# Nanobody recognition of a molybdopterin synthase sulfur carrier subunit

The target was the sulfur carrier subunit of molybdopterin synthase from Pseudomonadota, a small protein that supplies sulfur for molybdenum cofactor biosynthesis. The site spanned strands, loops and part of a helix, with hydrophobic side chains bordered by polar and charged ones.

Target sequence: MTSAAEPSTAAVTVLFFARLREELPQPRLHWPWSEAGTVNELRRDIAAQGNDWAALTEDLLVAVNQEMAGPEQTVKPGDEVAFFPPVTGG

Starting nanobody: QVQLQESGGGLVQAGGSLRLSCAASGTISSFYYVGWYRQAPGKEREFVATILGIGYIDYADSVKGRFTISRDNAKNTVYLQMNSLKPEDTAVYYCAVIDKADPDYDYWGQGTQVTVSS

Folding the sequences together gives this model.
């Protein structure tokens, strides 16, 4: 959802896929994010909510703006970040 | 607005195969995410398989090696090929879709029943 009413939102859209959608209370978040940081900083910030959100401390894959990214990838306000479990084997 | 039509469910004996389809219609531009989920009576809904527009594919551990997710972009359809079916695969299977143009919304099908072995 594009929200034209968000006040210059210092936020990122966070999406969860695969088993994370059943493990987490929400399939997506609109998360406060006022400055550029890394994917790892973002996931730790969300995980700090505790409970089911601790799943974000696991080894996960990430996409930023629909492109695969690493844990040190820069995330800016307005970005879209998706997390999903690693695929083992291959 | 996107509408989903699930099909391909039914009754099959253990060891058999079924192919589920999830056909999307309406104003969808392309799939960002497609997920298959299932819910057996008295149990919580569980993840089965997913395919993302960026090429990521994953499966629940319980179905790896037996189920294959694929898509046909020309038909806006995603498939779940289910082989070596077991009684524990019995459930209502749902597809969920996120349109690439509007990633804040999930669309869900109404489900198709799969019943294995009797």
């Amino acid at each position: 959802m594009t929200s034209a009413a968000e006040p210059s939102t210092a936020a990122v859209t966070v999406l969860f896929f695969a088993r994370l959608r059943e493990e987490l209370p929400q399939p997506r978040l609109h998360w406060p994010w006022s400055e550029a940081g890394t994917v790892n900083e973002l996931r730790r910030d969300i995980a700090a909510q505790g409970n089911d959100w601790a799943a974000l401390t696991e080894d996960l894959l990430v996409a930023v703006n629909q492109e695969m990214a690493g844990p040190e990838q820069t995330v800016k306000p307005g970005d879209e970040v998706a997390f999903f479990p690693p695929v083992t084997g291959g | 607005q996107v509408q989903l039509q699930e099909s391909g469910g039914g009754l099959v004996q253990a060891g058999g195969s079924l192919r589920l389809s999830c056909a999307a219609s309406g104003t969808i531009s392309s799939f960002y995410y497609v997920g298959w989920y299932r819910q057996a009576p008295g149990k919580e809904r569980e993840f089965v398989a997913t395919i993302l527009g960026i090429g990521y594919i994953d499966y629940a551990d319980s179905v790896k090696g037996r189920f294959t997710i694929s898509r046909d972009n020309a038909k806006n359809t995603v498939y779940l090929q289910m082989n070596s079916l077991k009684p524990e695969d019995t459930a209502v299977y749902y597809c969920a879709v996120i349109d690439k143009a509007d990633p804040d919304y999930d669309y869900w099908g109404q489900g198709t029943q799969v019943t294995v072995s009797s």

Residues were numbered sequentially along each chain, not by an antibody scheme. All structures and binding effects described here were computed, and none was measured experimentally.

In the starting model, binder Tyr32, Tyr33, Leu52 and Ile98 surrounded target Phe17, while binder Leu52, Ile54 and Tyr56 covered target Phe84. Each trial made one or more replacements in the template, meaning the best binder design up to that point.

## CDR3 and the hydrophobic face

Trial 1 made Asp102Glu in CDR3, where the aspartate had no persistent target contact. Against the template, the replacement was predicted to tie on binding. The glutamate found no steady partner either, consistent with a position outside the interface, and it was not retained.

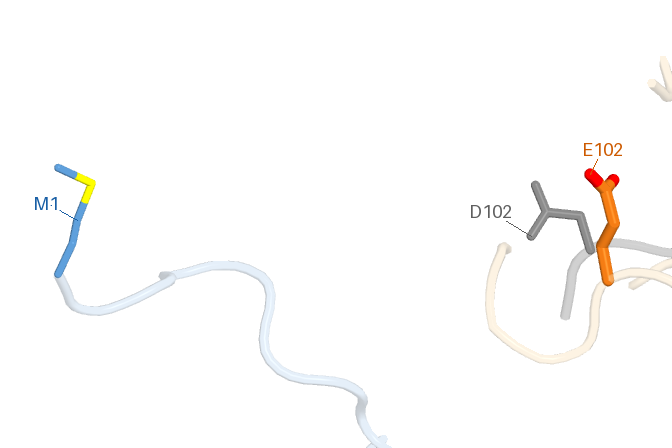
Asp102Glu is shown with target Met1, with the old side chain in gray, the new one in orange and the target residue in blue. Dashes in these pictures mark polar contacts in a single prediction; the discussion ignores those that don't recur across predictions.

Trial 2 combined Tyr56Phe in CDR2 with Lys100Gly in CDR3. The tyrosine had rested on target Leu61, Phe84 and Val87 and hydrogen-bonded to the Pro85 backbone, while the lysine lay against target Gln66. According to the model, the pair likely diminished binding, and it was dropped. No reliable bound arrangement emerged. Either the missing hydroxyl or a more flexible CDR3 could have been responsible.

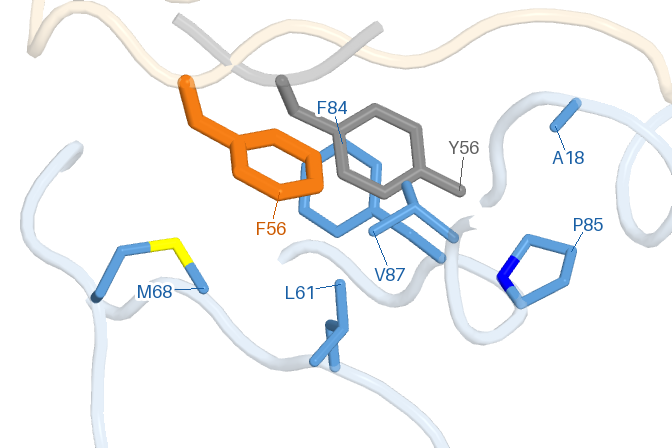
Tyr56Phe is shown with target Leu61, Phe84, Pro85 and Val87.

Trial 3 introduced Leu52Ser in CDR2, where the leucine bridged target Phe17 and Phe84. In this variant, predicted recognition was poorer than in the template, so leucine stayed. The binder could not be placed with confidence. A small polar serine probably could not fill the nonpolar space between the rings.

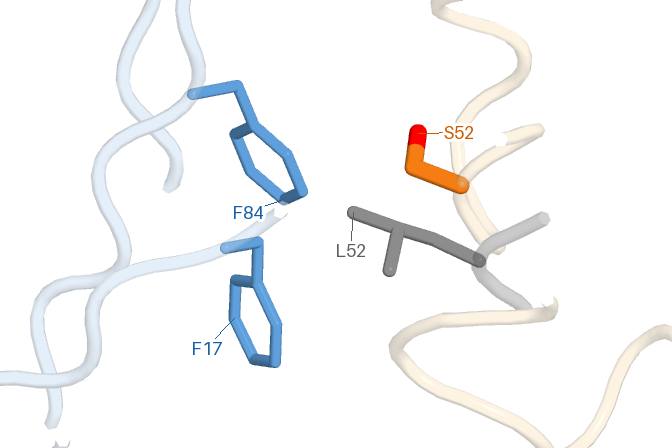
Leu52Ser is shown with target Phe17 and Phe84.

Trial 4 paired Tyr33Trp in CDR1 with Tyr105Arg in CDR3. Binder Tyr33 had packed against target Phe17 and Arg21, whereas Tyr105 only grazed target Arg28. The variant was expected to bind better and became the template. Trp33 kept the same partners, and Arg105 remained marginal. The broader indole may have covered Phe17 and Arg21 more fully, but neither replacement was tested alone.

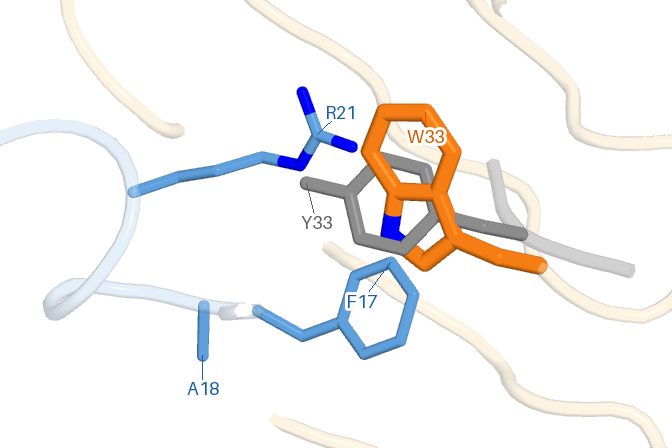
Tyr33Trp is shown with target Phe17, Ala18 and Arg21.

Trial 5 made Tyr56Asp, replacing the ring that lay on target Leu61, Phe84, Pro85 and Val87. Against the template, it lost heavily on predicted binding and was discarded. The model gave no dependable complex. Aspartate was probably too short to reach the Pro85 backbone, and its charge would be costly to bury in this nonpolar patch.

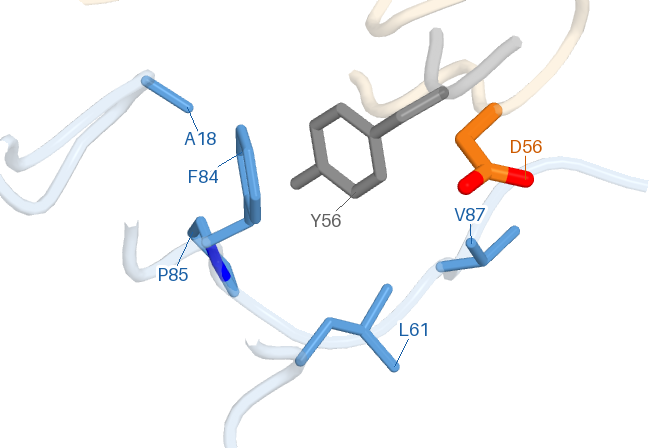
Tyr56Asp is shown with target Leu61, Phe84, Pro85 and Val87.

## The polar rim and the CDR2 edge

Trial 6 tested Asp104Glu in CDR3, where the aspartate only brushed target Thr13, Arg28 and His30. The model indicated essentially no effect on binding, and the template stood. The longer glutamate formed hydrogen bonds to Thr13 and His30. Such bonds may merely repay the cost of displacing water and ordering a flexible side chain.

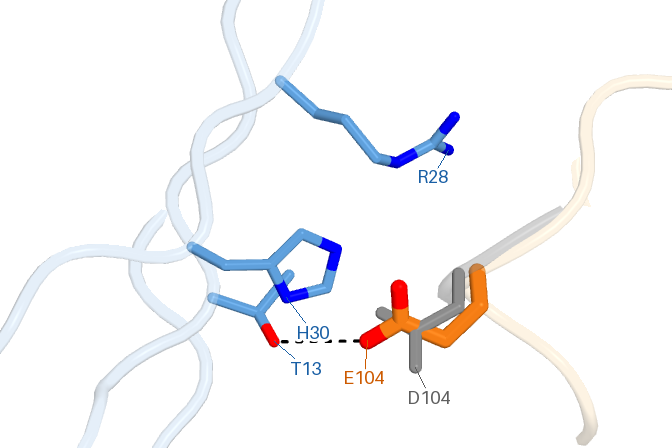
Asp104Glu is shown with target Thr13, Arg28 and His30.

Trial 7 combined Ile54Ala and Asp58Tyr in CDR2. The isoleucine had contacted target Met68 and Phe84, and the aspartate had contacted target Val87. Modelled recognition was far poorer than in the template, and neither replacement was kept. With no trustworthy pose, lost packing at position 54 and crowding at position 58 both remained possible causes.

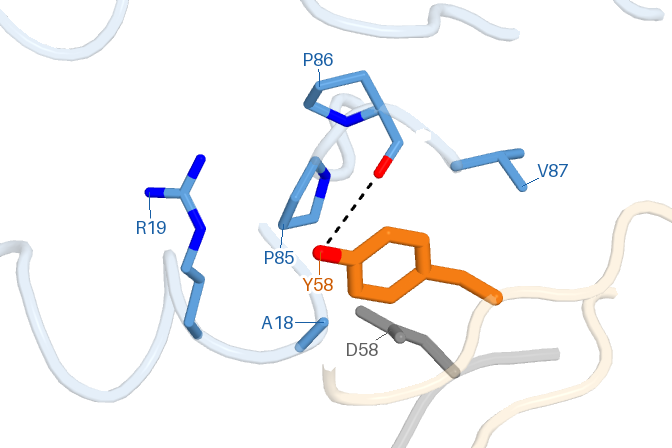
Asp58Tyr is shown with target Ala18, Arg19, Pro85, Pro86 and Val87.

Trial 8 made Asp106Gln in CDR3, where the aspartate formed salt bridges with target Arg21 and Arg28. This variant was predicted to bind worse and was set aside. Its placement was uncertain, but a neutral amide cannot form salt bridges, which suggested that the arginines favored a negative charge here.

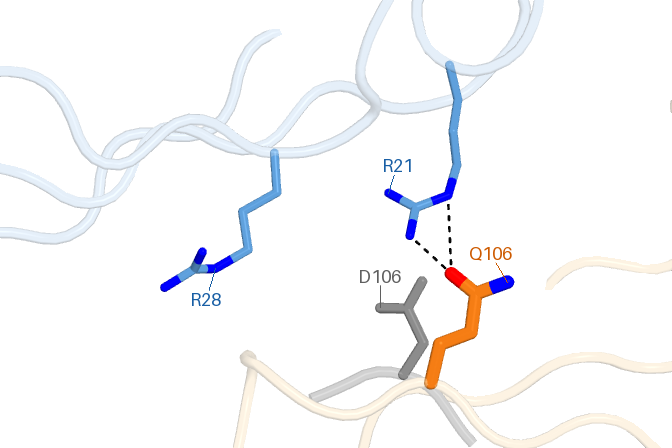
Asp106Gln is shown with target Arg21 and Arg28.

Trial 9 joined Tyr56Phe with Asp104Ser. The tyrosine had hydrogen-bonded to the target Pro85 backbone from its hydrophobic patch, while the aspartate lightly touched target Thr13, Arg28 and His30. Against the template, the pair lost on computed binding and was not carried forward. Phe56 still met target Leu61, Phe84 and Val87 but no longer engaged Pro85, and Ser104 only skimmed Arg28. Together with trial 2, this pointed to the tyrosine hydroxyl, although neither trial isolated it.

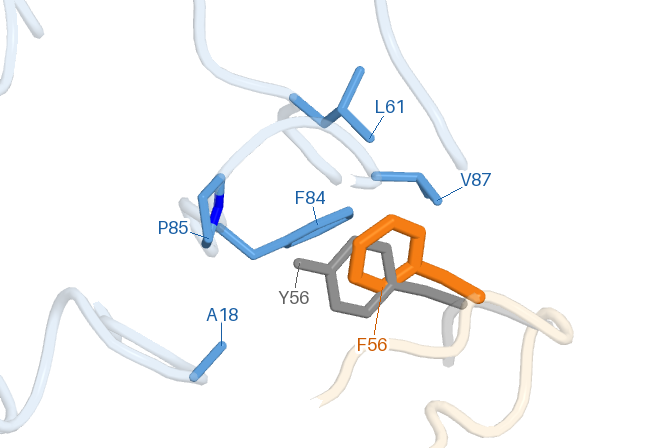
Tyr56Phe is shown with target Ala18, Leu61, Phe84, Pro85 and Val87.

## The target strands and the phenylalanine pair

Trial 10 introduced Pro103Val in CDR3. The proline had packed against target Glu80 and made a backbone hydrogen bond to target Arg28. According to the model, the replacement greatly enhanced binding, and it entered the template. Valine kept both contacts, and binder Asp104 gained a hydrogen bond to target His30. Hydrogen bonds from binder Tyr32 to target Glu80 and from the binder Lys100 backbone to target Gln66 were lost. These exchanges did not explain so large a gain, though removing proline's backbone constraint may have let the loop settle more favorably.

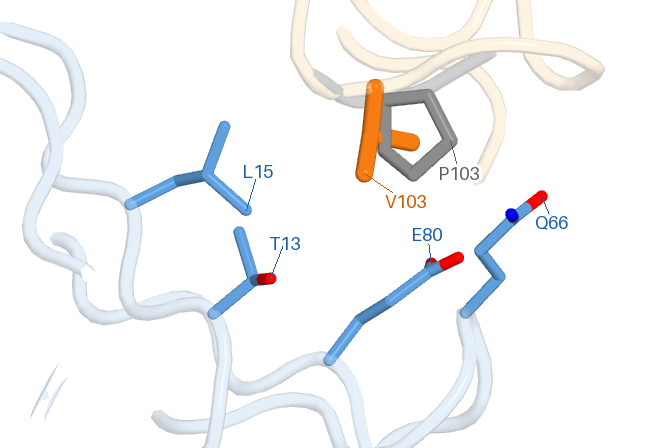
Pro103Val is shown with target Thr13, Leu15, Gln66 and Glu80.

Trial 11 combined Trp33Pro in CDR1 with Ile98Leu in CDR3. Both original residues had touched target Phe17, and the tryptophan also met Arg21. Predicted recognition fell far below that of the template, which was retained. No reliable complex was obtained. Proline removed an aromatic surface and may have distorted CDR1, but the altered branching at position 98 could also have contributed.

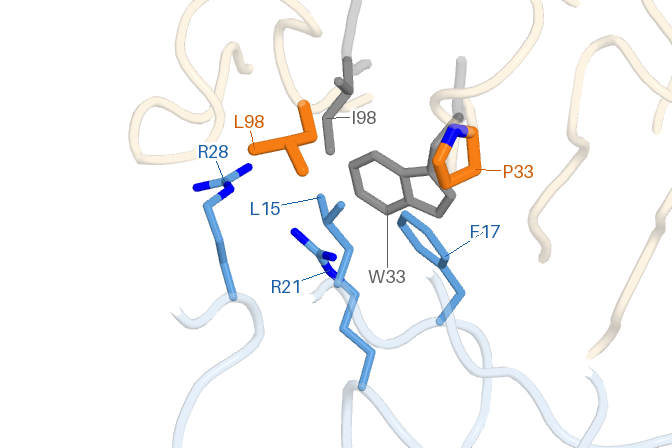
Ile98Leu and Trp33Pro are laid onto the earlier design's pose, with target Leu15, Phe17, Arg21 and Arg28.

Trial 12 paired Leu52Ile with Tyr56Val. The leucine had spanned target Phe17 and Phe84, and the tyrosine had reached target Ala18, Leu61, Phe84, Pro85 and Val87. The variant was expected to bind far worse and was rejected. Ile52 retained only Phe84 and Val56 only Leu61, with no bond to Pro85. Although contacts also shifted elsewhere, this suggested that hydrophobicity was insufficient without suitable shape and reach.

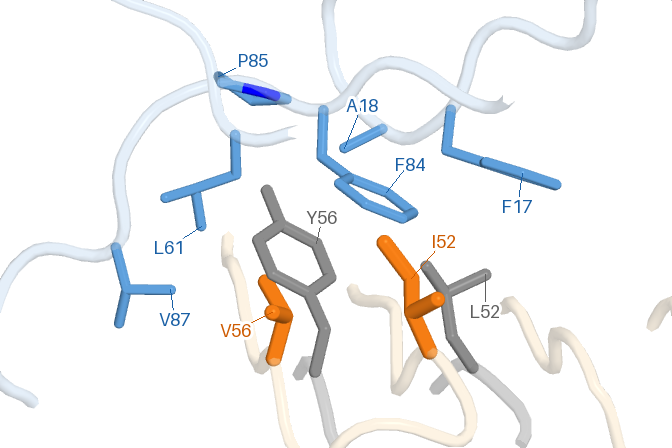
Tyr56Val and Leu52Ile are shown with target Phe17, Leu61, Phe84, Pro85 and Val87.

## The surfaces around target Val87 and Gln66

Trial 13 made Asp58Phe, where the aspartate lay against target Val87. Against the template, it lost by a wide margin on predicted binding, so aspartate stayed. The model settled on no convincing pose. As with tyrosine in trial 7, a bulky ring may not have fitted here, despite the hydrophobic neighbor.

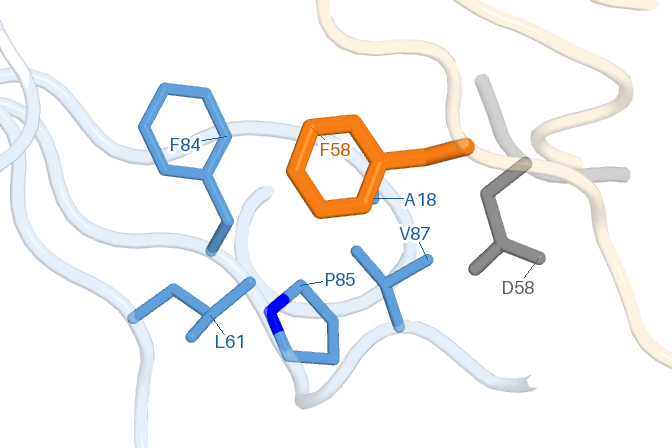
Asp58Phe is shown with target Ala18, Leu61, Phe84, Pro85 and Val87.

Trial 14 tested Tyr32Trp in CDR1, where the tyrosine contacted target Leu15, Phe17 and Gln66. The model indicated enhanced binding, and the variant became the template. Trp32 kept Phe17 and Gln66, exchanged Leu15 for Ala63 and hydrogen-bonded to target Glu80. Binder Val103 now reached Leu15, and the Lys100 backbone regained its bond to Gln66, while some contacts of binder Ile54, Tyr56 and Asp104 lapsed. The indole probably suited this mixed surface by offering both a broad ring and a hydrogen-bond donor.

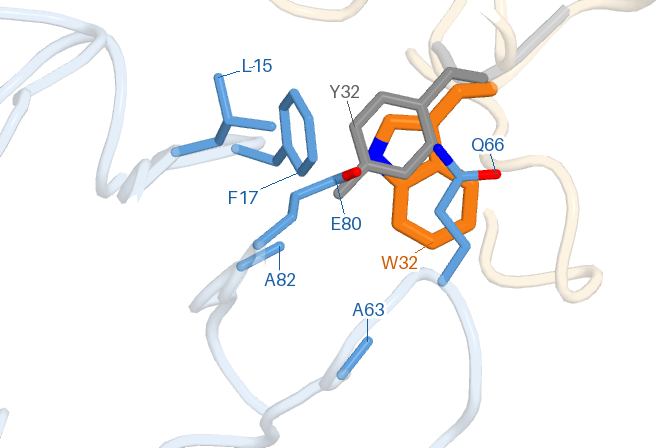
Tyr32Trp is shown with target Leu15, Phe17, Ala63, Gln66 and Glu80.

Trial 15 made Trp32Ser, replacing the indole that engaged target Phe17, Ala63, Gln66 and Glu80. Computed recognition was far poorer than in the template, and tryptophan was kept. Serine touched only Gln66, to which it hydrogen-bonded, and other contacts rearranged. The new polar bond apparently could not make up for the lost aromatic packing and the bond to Glu80.

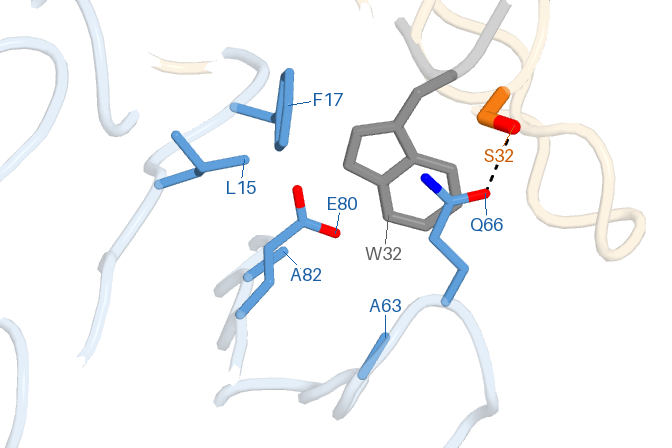
Trp32Ser is shown with target Leu15, Phe17, Ala63, Gln66 and Glu80.

Trial 16 combined Tyr56Arg and Ile57Val in CDR2. The tyrosine had contacted target Ala18, Leu61, Phe84, Val87 and the Pro85 backbone, whereas the isoleucine scarcely reached Val87. The variant was predicted to bind far worse and was not adopted. Its bound geometry was unresolved. A charge in the nonpolar patch was a plausible cause, as in trial 5, although an effect of Ile57Val could not be excluded.

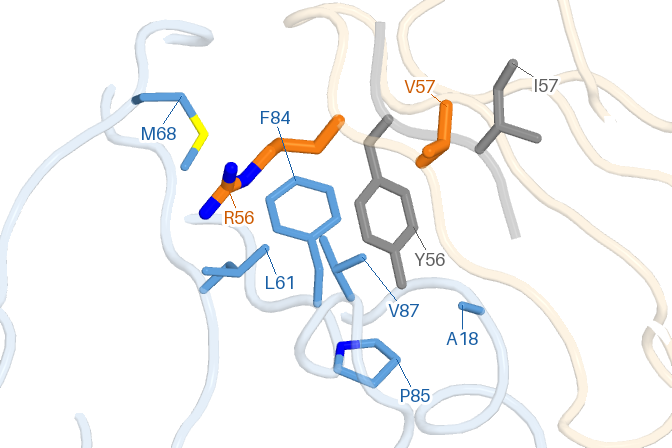
Tyr56Arg and Ile57Val are shown with target Ala18, Leu61, Phe84, Pro85 and Val87.

## The interface as a whole

The best design came from trial 14 and carried Tyr32Trp, Tyr33Trp, Pro103Val and Tyr105Arg. It was predicted to bind far better than the starting nanobody, with a confidently modelled interface.

Final sequence: QVQLQESGGGLVQAGGSLRLSCAASGTISSFWWVGWYRQAPGKEREFVATILGIGYIDYADSVKGRFTISRDNAKNTVYLQMNSLKPEDTAVYYCAVIDKADVDRDYWGQGTQVTVSS

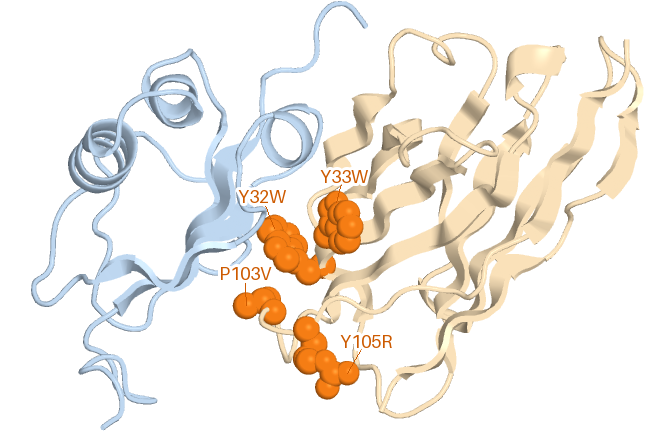
The final complex is shown with the target in pale blue, the binder in pale orange and the side chains that differ from the start as orange spheres.

The predictions favored large aromatic side chains around target Phe17: tryptophan at binder position 32 and, with less certain individual credit, at 33. They favored leucine at 52 to bridge target Phe17 and Phe84, and tyrosine at 56 to combine hydrophobic packing with a bond to the target Pro85 backbone. Binder Ile54 and Ile98 completed this surface but were never varied alone. In CDR3, the predictions preferred valine to proline at 103, and aspartate to glutamine at 106, opposite target Arg21 and Arg28. Either acidic residue was tolerated at 102 and 104.

The predictions argued against serine at binder positions 32 and 52, aromatic bulk at 58 and loss of the charge at 106. Every variant that gave up Tyr56 was also predicted to bind less well.